Q: How does a binder grip a site that mixes greasy side chains, histidines, charges and backbone groups in need of hydrogen bonds? That is the problem posed by a TIGR02450 family Trp-rich protein from Bradymonadales.

The target sequence is: MPLAPHNPSKLLGSHWSRVNPEDRGKHWEVVRYDRRTGDVVLRGVLTGEEVRMPWRDLRDRETWLPGWG

The starting nanobody is: QVQLQESGGGLVQAGGSLRLSCVASGRNSIIEATVWFRQAPGKERKFVAAIVDGITDYAESVKGRFTISRDNAKNTVHLQMNSLKPEDTAVYYCHSYIRSTNRFYWGKGTQVTVSS

The two are predicted to dock like this:
């Protein structure tokens, strides 16, 4: 999914795969985007764990792949 | 257009069982992962169980009583709920990932009511 430089709200509901995941930590969903801070919240599909990061961190292909990957 | 639909809810006595199903409709809409959530009146939507890649996980409050499973032949995910308690009363939602669209979808919900 391509990212517009100024409208990352399109990330909501998308799946991301962690590169080199720990056991249960491969599959993630973007569940929130905070327009005020530029943060997204990802939720682990299996673990339910939530992590918050700047939306641009999803561009790091050493950590994240878009989609089922 | 992808739509998810839950079924199998209803009214049941404490100690009873229900089997919920989540089915995707739409062209090429294969469910790859599912998370069940529930929402009691006035409460936030809470995680219940998840299945992805054949791996499952459960909220502590339902472990040993609920079982999530996938029927690949029918493109259906089930939540078997045994030993139901009044505190299990809630609307249950499936939240499923469809690879062809690369999106998670919400079902419309199905009511489960457990009477004492």
């Amino acid at each position: 999914m391509p990212l517009a430089p100024h409208n990352p709200s399109k990330l909501l509901g998308s799946h991301w795969s962690r590169v080199n995941p720990e056991d249960r930590g491969k599959h993630w969903e973007v569940v929130r985007y905070d327009r005020r801070t530029g943060d997204v919240v990802l939720r682990g599909v299996l673990t339910g764990e939530e992590v918050r990061m700047p939306w641009r961190d999803l561009r790091d292909r050493e950590t994240w792949l878009p989609g089922w990957g | 257009q992808v739509q998810l639909q839950e079924s199998g809810g209803g009214l049941v006595q404490a100690g009873g069982s229900l089997r919920l199903s989540c089915v995707a409709s739409g062209r090429n809409s294969i469910i790859e992962a599912t998370v069940w959530f529930r929402q009691a009146p006035g409460k936030e939507r809470k995680f219940v169980a998840a299945i992805v890649d054949g791996i499952t996980d459960y909220a502590e409050s339902v472990k040993g009583r609920f079982t999530i499973s996938r029927d690949n032949a029918k493109n259906t995910v089930h939540l078997q709920m045994n030993s139901l308690k009044p505190e299990d009363t809630a609307v249950y939602y499936c939240h499923s990932y469809i690879r062809s669209t690369n999106r998670f979808y919400w079902g419309k919900g199905t009511q489960v009511t457990v009477s004492s």

A: It has to cover the nonpolar surfaces while finding partners for the polar groups it buries. At the start, the binder's CDR2 loop meets target Arg24, His27, Val45, Leu46 and Trp68, while CDR3 lies across target Gly13 to His15, Glu29, Val45 and Trp68. CDR1 also touches that tryptophan, and the framework reaches target Arg43. Numbering runs sequentially along each chain, without an antibody scheme. All structures and binding effects here are computed predictions, not laboratory measurements.

Q: With the starting design as the reference, can you tell me whether Y97V improves or worsens predicted binding?

A: It improves it. Binder Tyr97 in CDR3 rests against target His15 and Trp68, whereas valine keeps only the histidine. Binder Arg99 also leaves target Trp68, but binder Asn102 gains a backbone-to-backbone hydrogen bond with target His15. The smaller side chain may let the loop settle against the target strand. This variant becomes the reference.

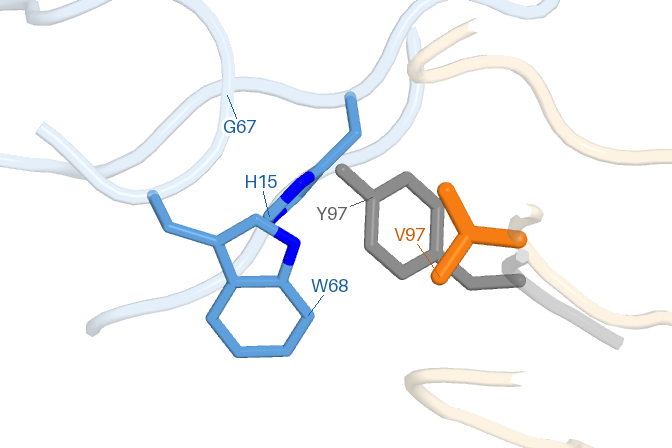
Y97V is shown with the old side chain gray, the new one orange, and target His15, Gly67 and Trp68 blue. Here and below, any dashes link polar atoms that lie close in one sampled model; the text counts only contacts that most of the models share.

Q: Quick check on F104Y: gain, loss, or wash?

A: A large predicted loss. Binder Phe104 in CDR3 pairs its backbone with target Gly13 and sets its ring against target His15, Glu29 and Val45. With tyrosine, no reliable bound arrangement emerges. The only addition is a hydroxyl, which suggests that this spot tolerates added polarity poorly.

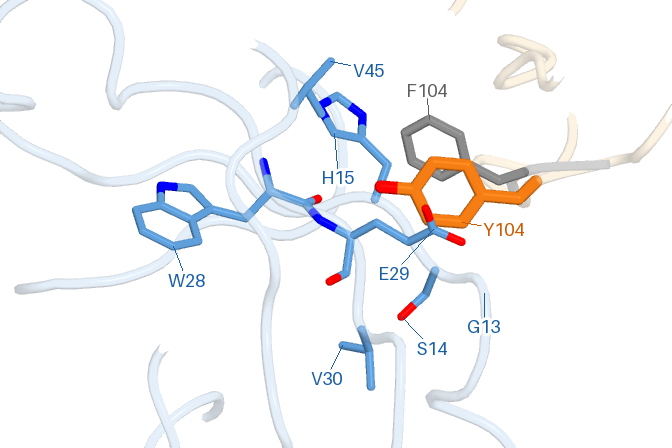
F104Y is overlaid on the reference pose beside target Gly13, His15, Glu29 and Val45.

Q: Does N102F cost us anything in binding?

A: Yes, predicted binding falls sharply. Binder Asn102 in CDR3 holds target His15 through backbone pairing and further hydrogen bonding. The phenylalanine variant cannot be placed with confidence. A bulkier, nonpolar side chain cannot form hydrogen bonds and may also disturb the backbone pairing.

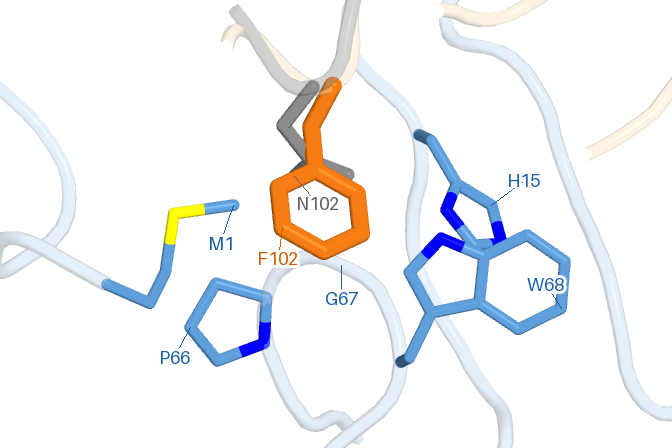
N102F is overlaid on the reference pose near target Met1, His15, Gly67 and Trp68.

Q: Is binding expected to be worse or better with I55G?

A: Far worse. Binder Ile55 in CDR2 leans on target Leu46, and glycine hardly reaches it. Removing the side chain probably gives up useful hydrophobic burial, and it may loosen the loop too.

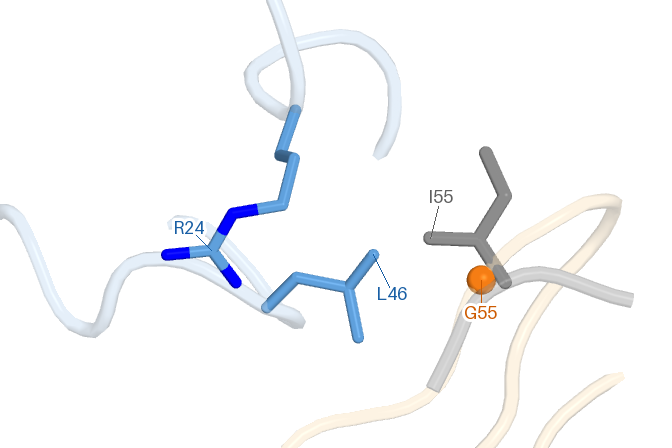
I55G is shown with target Arg24 and Leu46.

Q: Is the F104N variant worse at binding than the reference?

A: Yes, it is predicted to be much worse. Asparagine replaces the binder ring that covers target His15, Glu29 and Val45, and the complex becomes uncertain. Since both a small amide and a hydroxylated ring fare badly, a nonpolar surface seems to matter here.

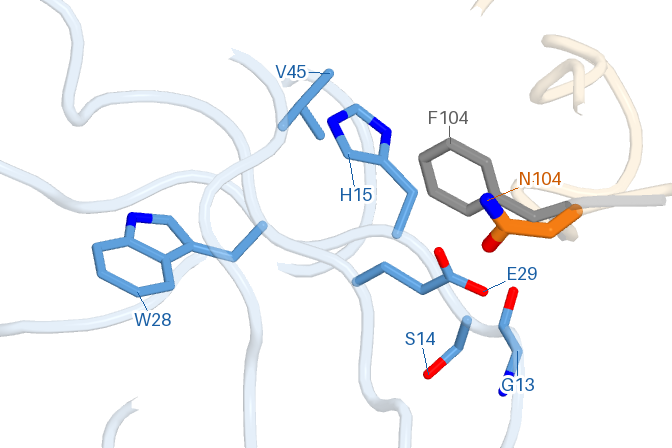
F104N is laid onto the reference pose with target Gly13, His15, Glu29 and Val45.

Q: Is the A50S variant predicted to bind more strongly?

A: No, it appears to bind far more weakly. Binder Ala50 in CDR2 only grazes target Val45 and Leu46, yet serine leaves no dependable binding geometry. Such light contacts don't explain so large an effect, though burying a hydroxyl beside greasy residues could be costly.

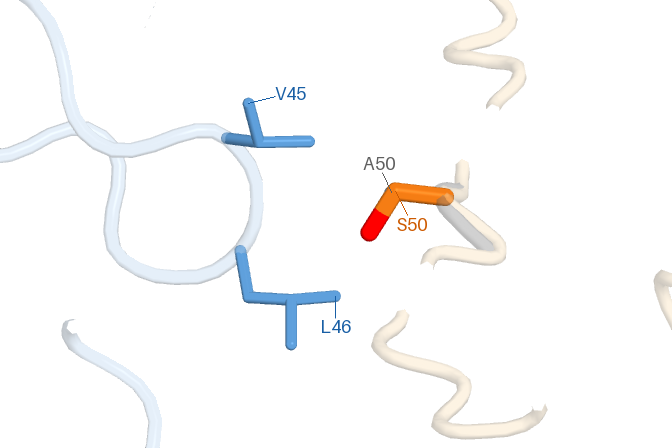
A50S is laid onto the reference pose beside target Val45 and Leu46.

Q: Does N102L improve or worsen predicted binding?

A: It worsens it greatly. Leucine is close to asparagine in size but lacks its amide, and the binder's hydrogen bonding to target His15 gives way to an unresolved interface. Taken with phenylalanine, this points to polarity or asparagine's backbone preferences more than size alone.

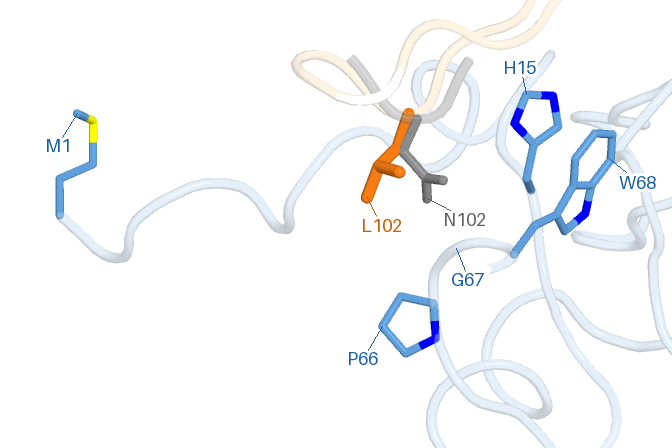
N102L appears with target Met1, His15, Gly67 and Trp68.

Q: What about D53Y: gain, loss, or wash?

A: A heavy loss in the prediction. Binder Asp53 in CDR2 sits against target His27 and hydrogen-bonds to it, a natural role for a short carboxylate. The tyrosine variant finds no convincing placement, perhaps because its hydroxyl lies too far out to recreate that bond.

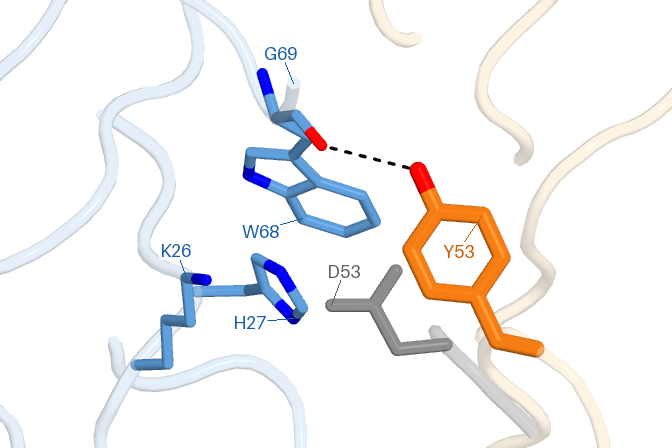
D53Y appears with target Lys26, His27 and Trp68.

Q: Does D53M cost any binding?

A: Yes, a great deal is predicted to go. Methionine is flexible but a poor hydrogen-bond partner for target His27, and the binder's position is again uncertain. Simply filling the space seems no substitute for aspartate's polar contact.

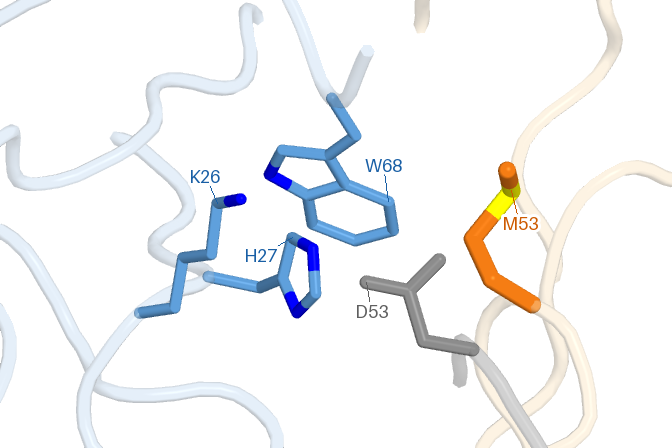
D53M is shown beside target Lys26, His27 and Trp68.

Q: Is modelled binding worse or better with R103I?

A: Much worse. Binder Arg103 in CDR3 hydrogen-bonds to the backbone of target Lys10 and Leu12. Arginine suits that job because its long side chain ends in donors for carbonyl oxygens. Isoleucine has neither the reach nor the donors, which may be why no trustworthy complex emerges.

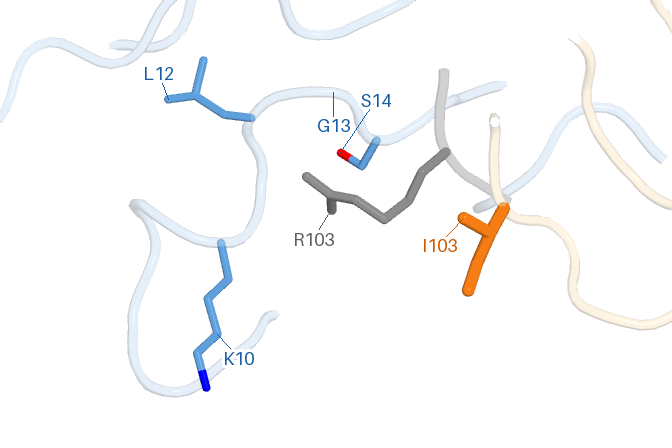
R103I is shown with target Lys10, Leu12, Gly13 and Ser14.

Q: Is the A33G variant a worse binder than the reference?

A: No, it is predicted to be better. Binder Ala33 in CDR1 just brushes target Trp68, and glycine makes no lasting target contact, so the contacts don't account for the gain. Extra room or backbone freedom might help neighbouring residues settle. The swap joins Y97V in the reference.

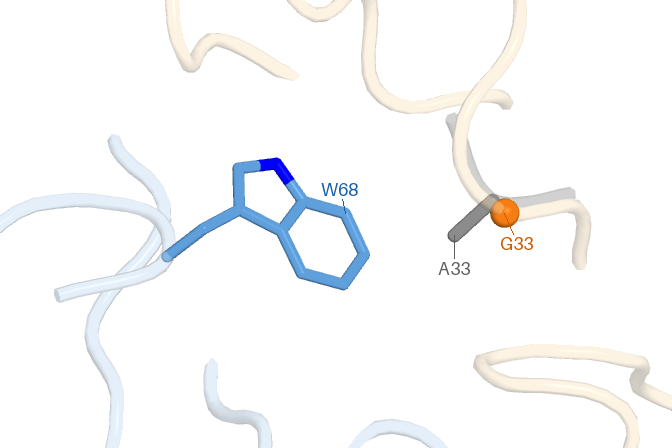
A33G is shown with target Trp68.

Q: Is R103S predicted to strengthen binding?

A: No, it appears to weaken it severely, leaving the binding mode in doubt. Serine can donate a hydrogen bond, but it is probably too short to reach the backbone of target Lys10 and Leu12 as binder Arg103 does.

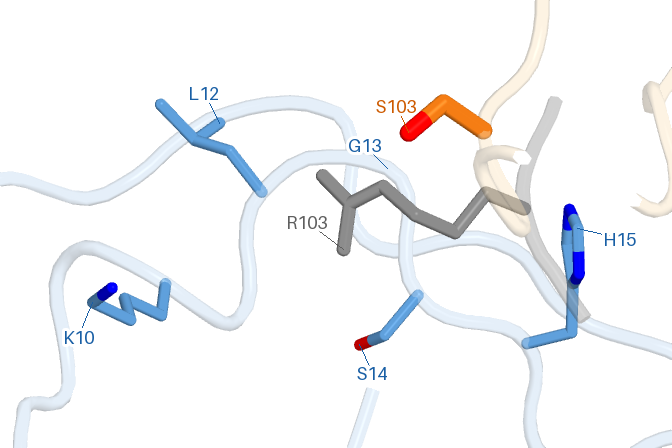
R103S appears beside target Lys10, Leu12, Gly13 and His15.

Q: Can you tell me whether R103Y helps or hurts?

A: It hurts predicted binding badly. Tyrosine offers length and a hydroxyl, yet no clear arrangement replaces arginine's bonds to target Lys10 and Leu12. Together, the swaps here suggest a need for flexible reach ending in a positively charged donor group.

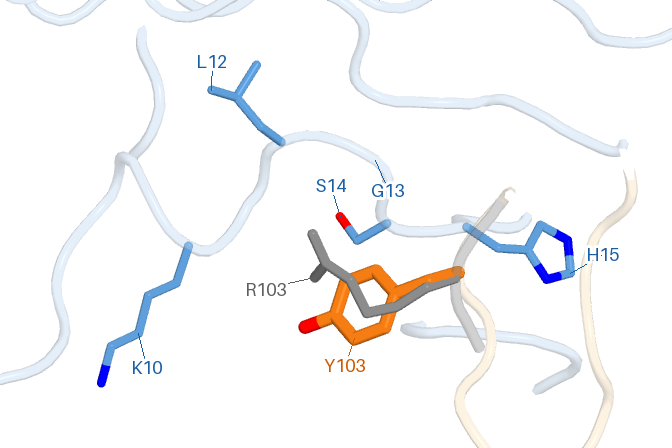
R103Y is overlaid on the reference pose near target Lys10, Leu12, Gly13 and His15.

Q: And E32Y: gain, loss, or wash?

A: A large computed loss. Binder Glu32 in CDR1 lies against target Trp68. An aromatic ring might seem a good neighbour for tryptophan, but the variant has no well-defined fit. The original contact doesn't reveal whether added bulk or lost charge is responsible.

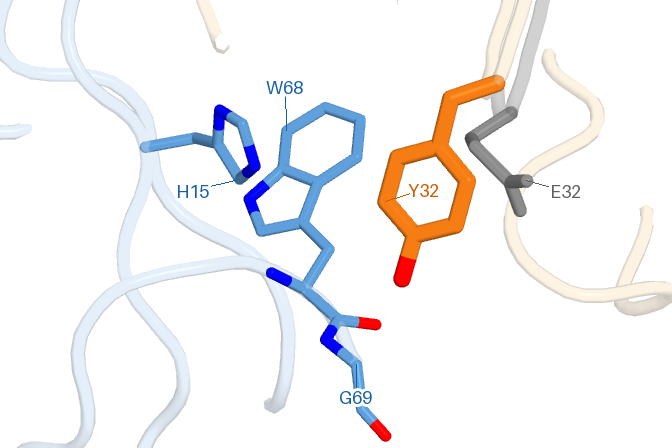
E32Y is shown with target His15, Trp68 and Gly69.

Q: Does D57Q cost us anything?

A: No, it gains predicted binding. Binder Asp57 in CDR2 scarcely meets target Arg24 and Leu46, while glutamine settles against the leucine. Binder Phe37, in the framework, also regains the contact with target Arg43 seen at the start. A longer, uncharged side chain is plausibly easier to bury beside leucine. This swap is carried into the reference.

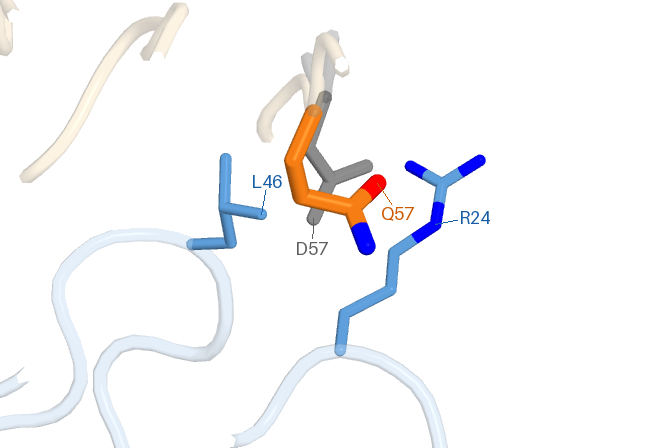
D57Q appears with target Arg24 and Leu46.

Q: Is binding worse or better with H95N?

A: Far worse, by prediction. Binder His95 in CDR3 both touches and hydrogen-bonds to target Glu29. With asparagine, the binder has no assured position. The shorter amide may fail to reproduce the ring's combination of shape and hydrogen-bond direction.

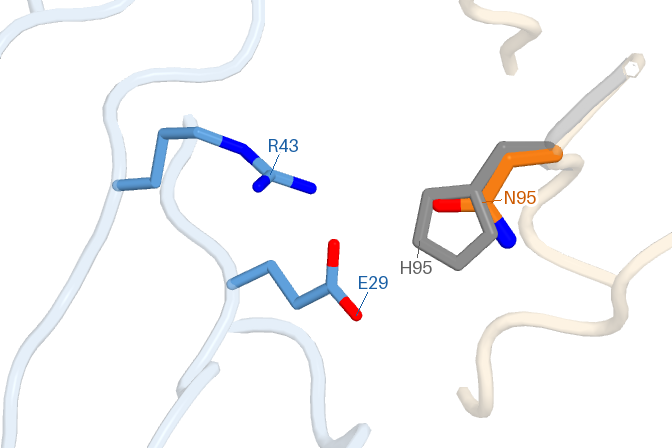
H95N is laid onto the reference pose beside target Glu29 and Arg43.

Q: Is the H95K variant worse than the reference?

A: Yes, its expected binding is much worse. Lysine stays against target Glu29 and forms a salt bridge with it, and binder Asn102 gains a hydrogen bond to the backbone of target His15. However, the lysine's positive charge sits near target Arg43, which loses its contact with binder Phe37. Repulsion and lost packing may outweigh the new bonds.

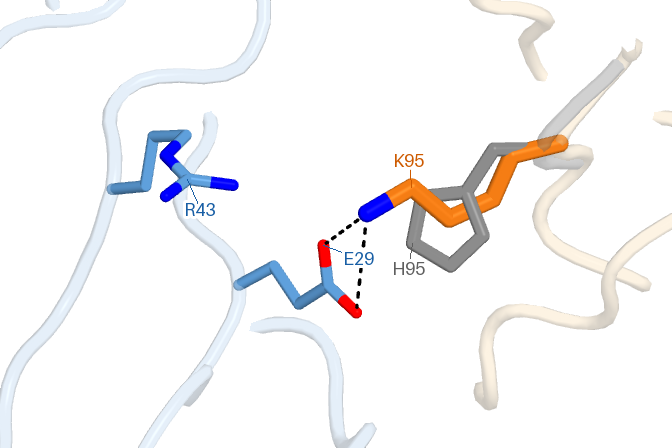
H95K is shown with target Glu29 and Arg43.

Q: Is the V52N variant predicted to bind more strongly?

A: No, it appears far weaker. Binder Val52 in CDR2 nestles among target His27, Val45, Leu46 and Trp68, and asparagine yields no credible complex. Its amide would probably shed water in this largely hydrophobic patch without finding adequate partners.

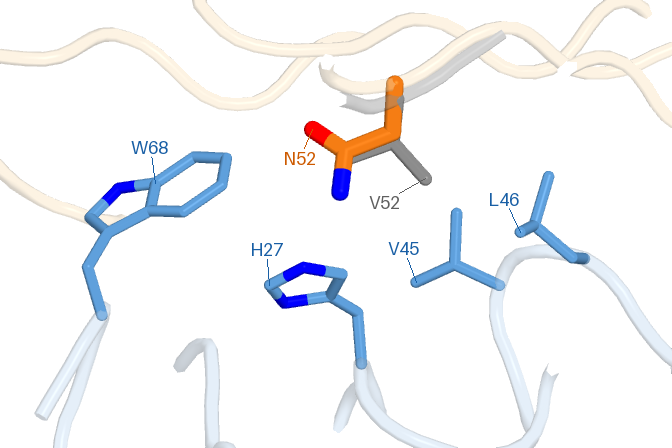
V52N is overlaid on the reference pose among target His27, Val45, Leu46 and Trp68.

Q: Which design comes out best overall?

A: Y97V+A33G+D57Q, which is predicted to bind far better than the start and has a confidently modelled interface.

Its sequence is: QVQLQESGGGLVQAGGSLRLSCVASGRNSIIEGTVWFRQAPGKERKFVAAIVDGITQYAESVKGRFTISRDNAKNTVHLQMNSLKPEDTAVYYCHSVIRSTNRFYWGKGTQVTVSS

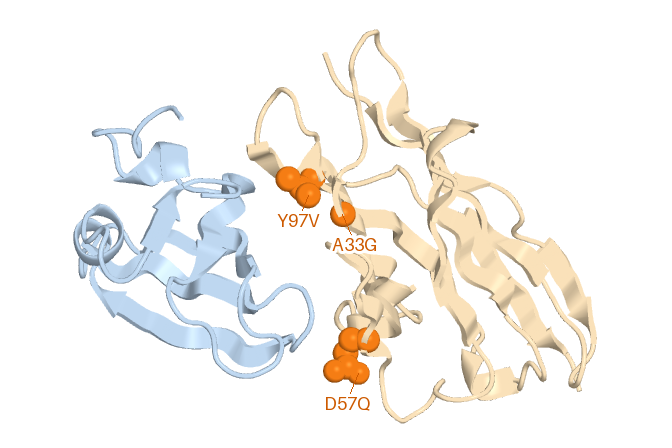
The whole final complex shows the target pale blue, the binder pale orange, and side chains that differ from the start as orange spheres.

Q: So what does this target want from a binder?

A: The predictions favor a CDR3 that pairs its backbone with target Gly13 and His15. Along that stretch, the binder does best with a small amide at Asn102, a long cationic donor at Arg103 and a nonpolar ring at Phe104. Binder His95 supplies a hydrogen bond to target Glu29 without necessarily carrying a charge.

In CDR2, they favor hydrophobic Val52 and Ile55 against target Leu46, with small Ala50 and neutral Gln57 alongside, and a short carboxylate at binder Asp53 for target His27. Binder Glu32 and Phe37 cover target Trp68 and Arg43, respectively. Smaller side chains are preferred at binder positions 33 and 97, even at the price of direct contact.

They disfavor adding polarity at binder positions 50, 52 and 104, removing the side chain at 55, placing tyrosine at 32, or replacing the hydrogen-bonding side chains at 53, 95, 102 and 103. Even a salt bridge to target Glu29 looks a poor trade when it brings positive charge close to target Arg43.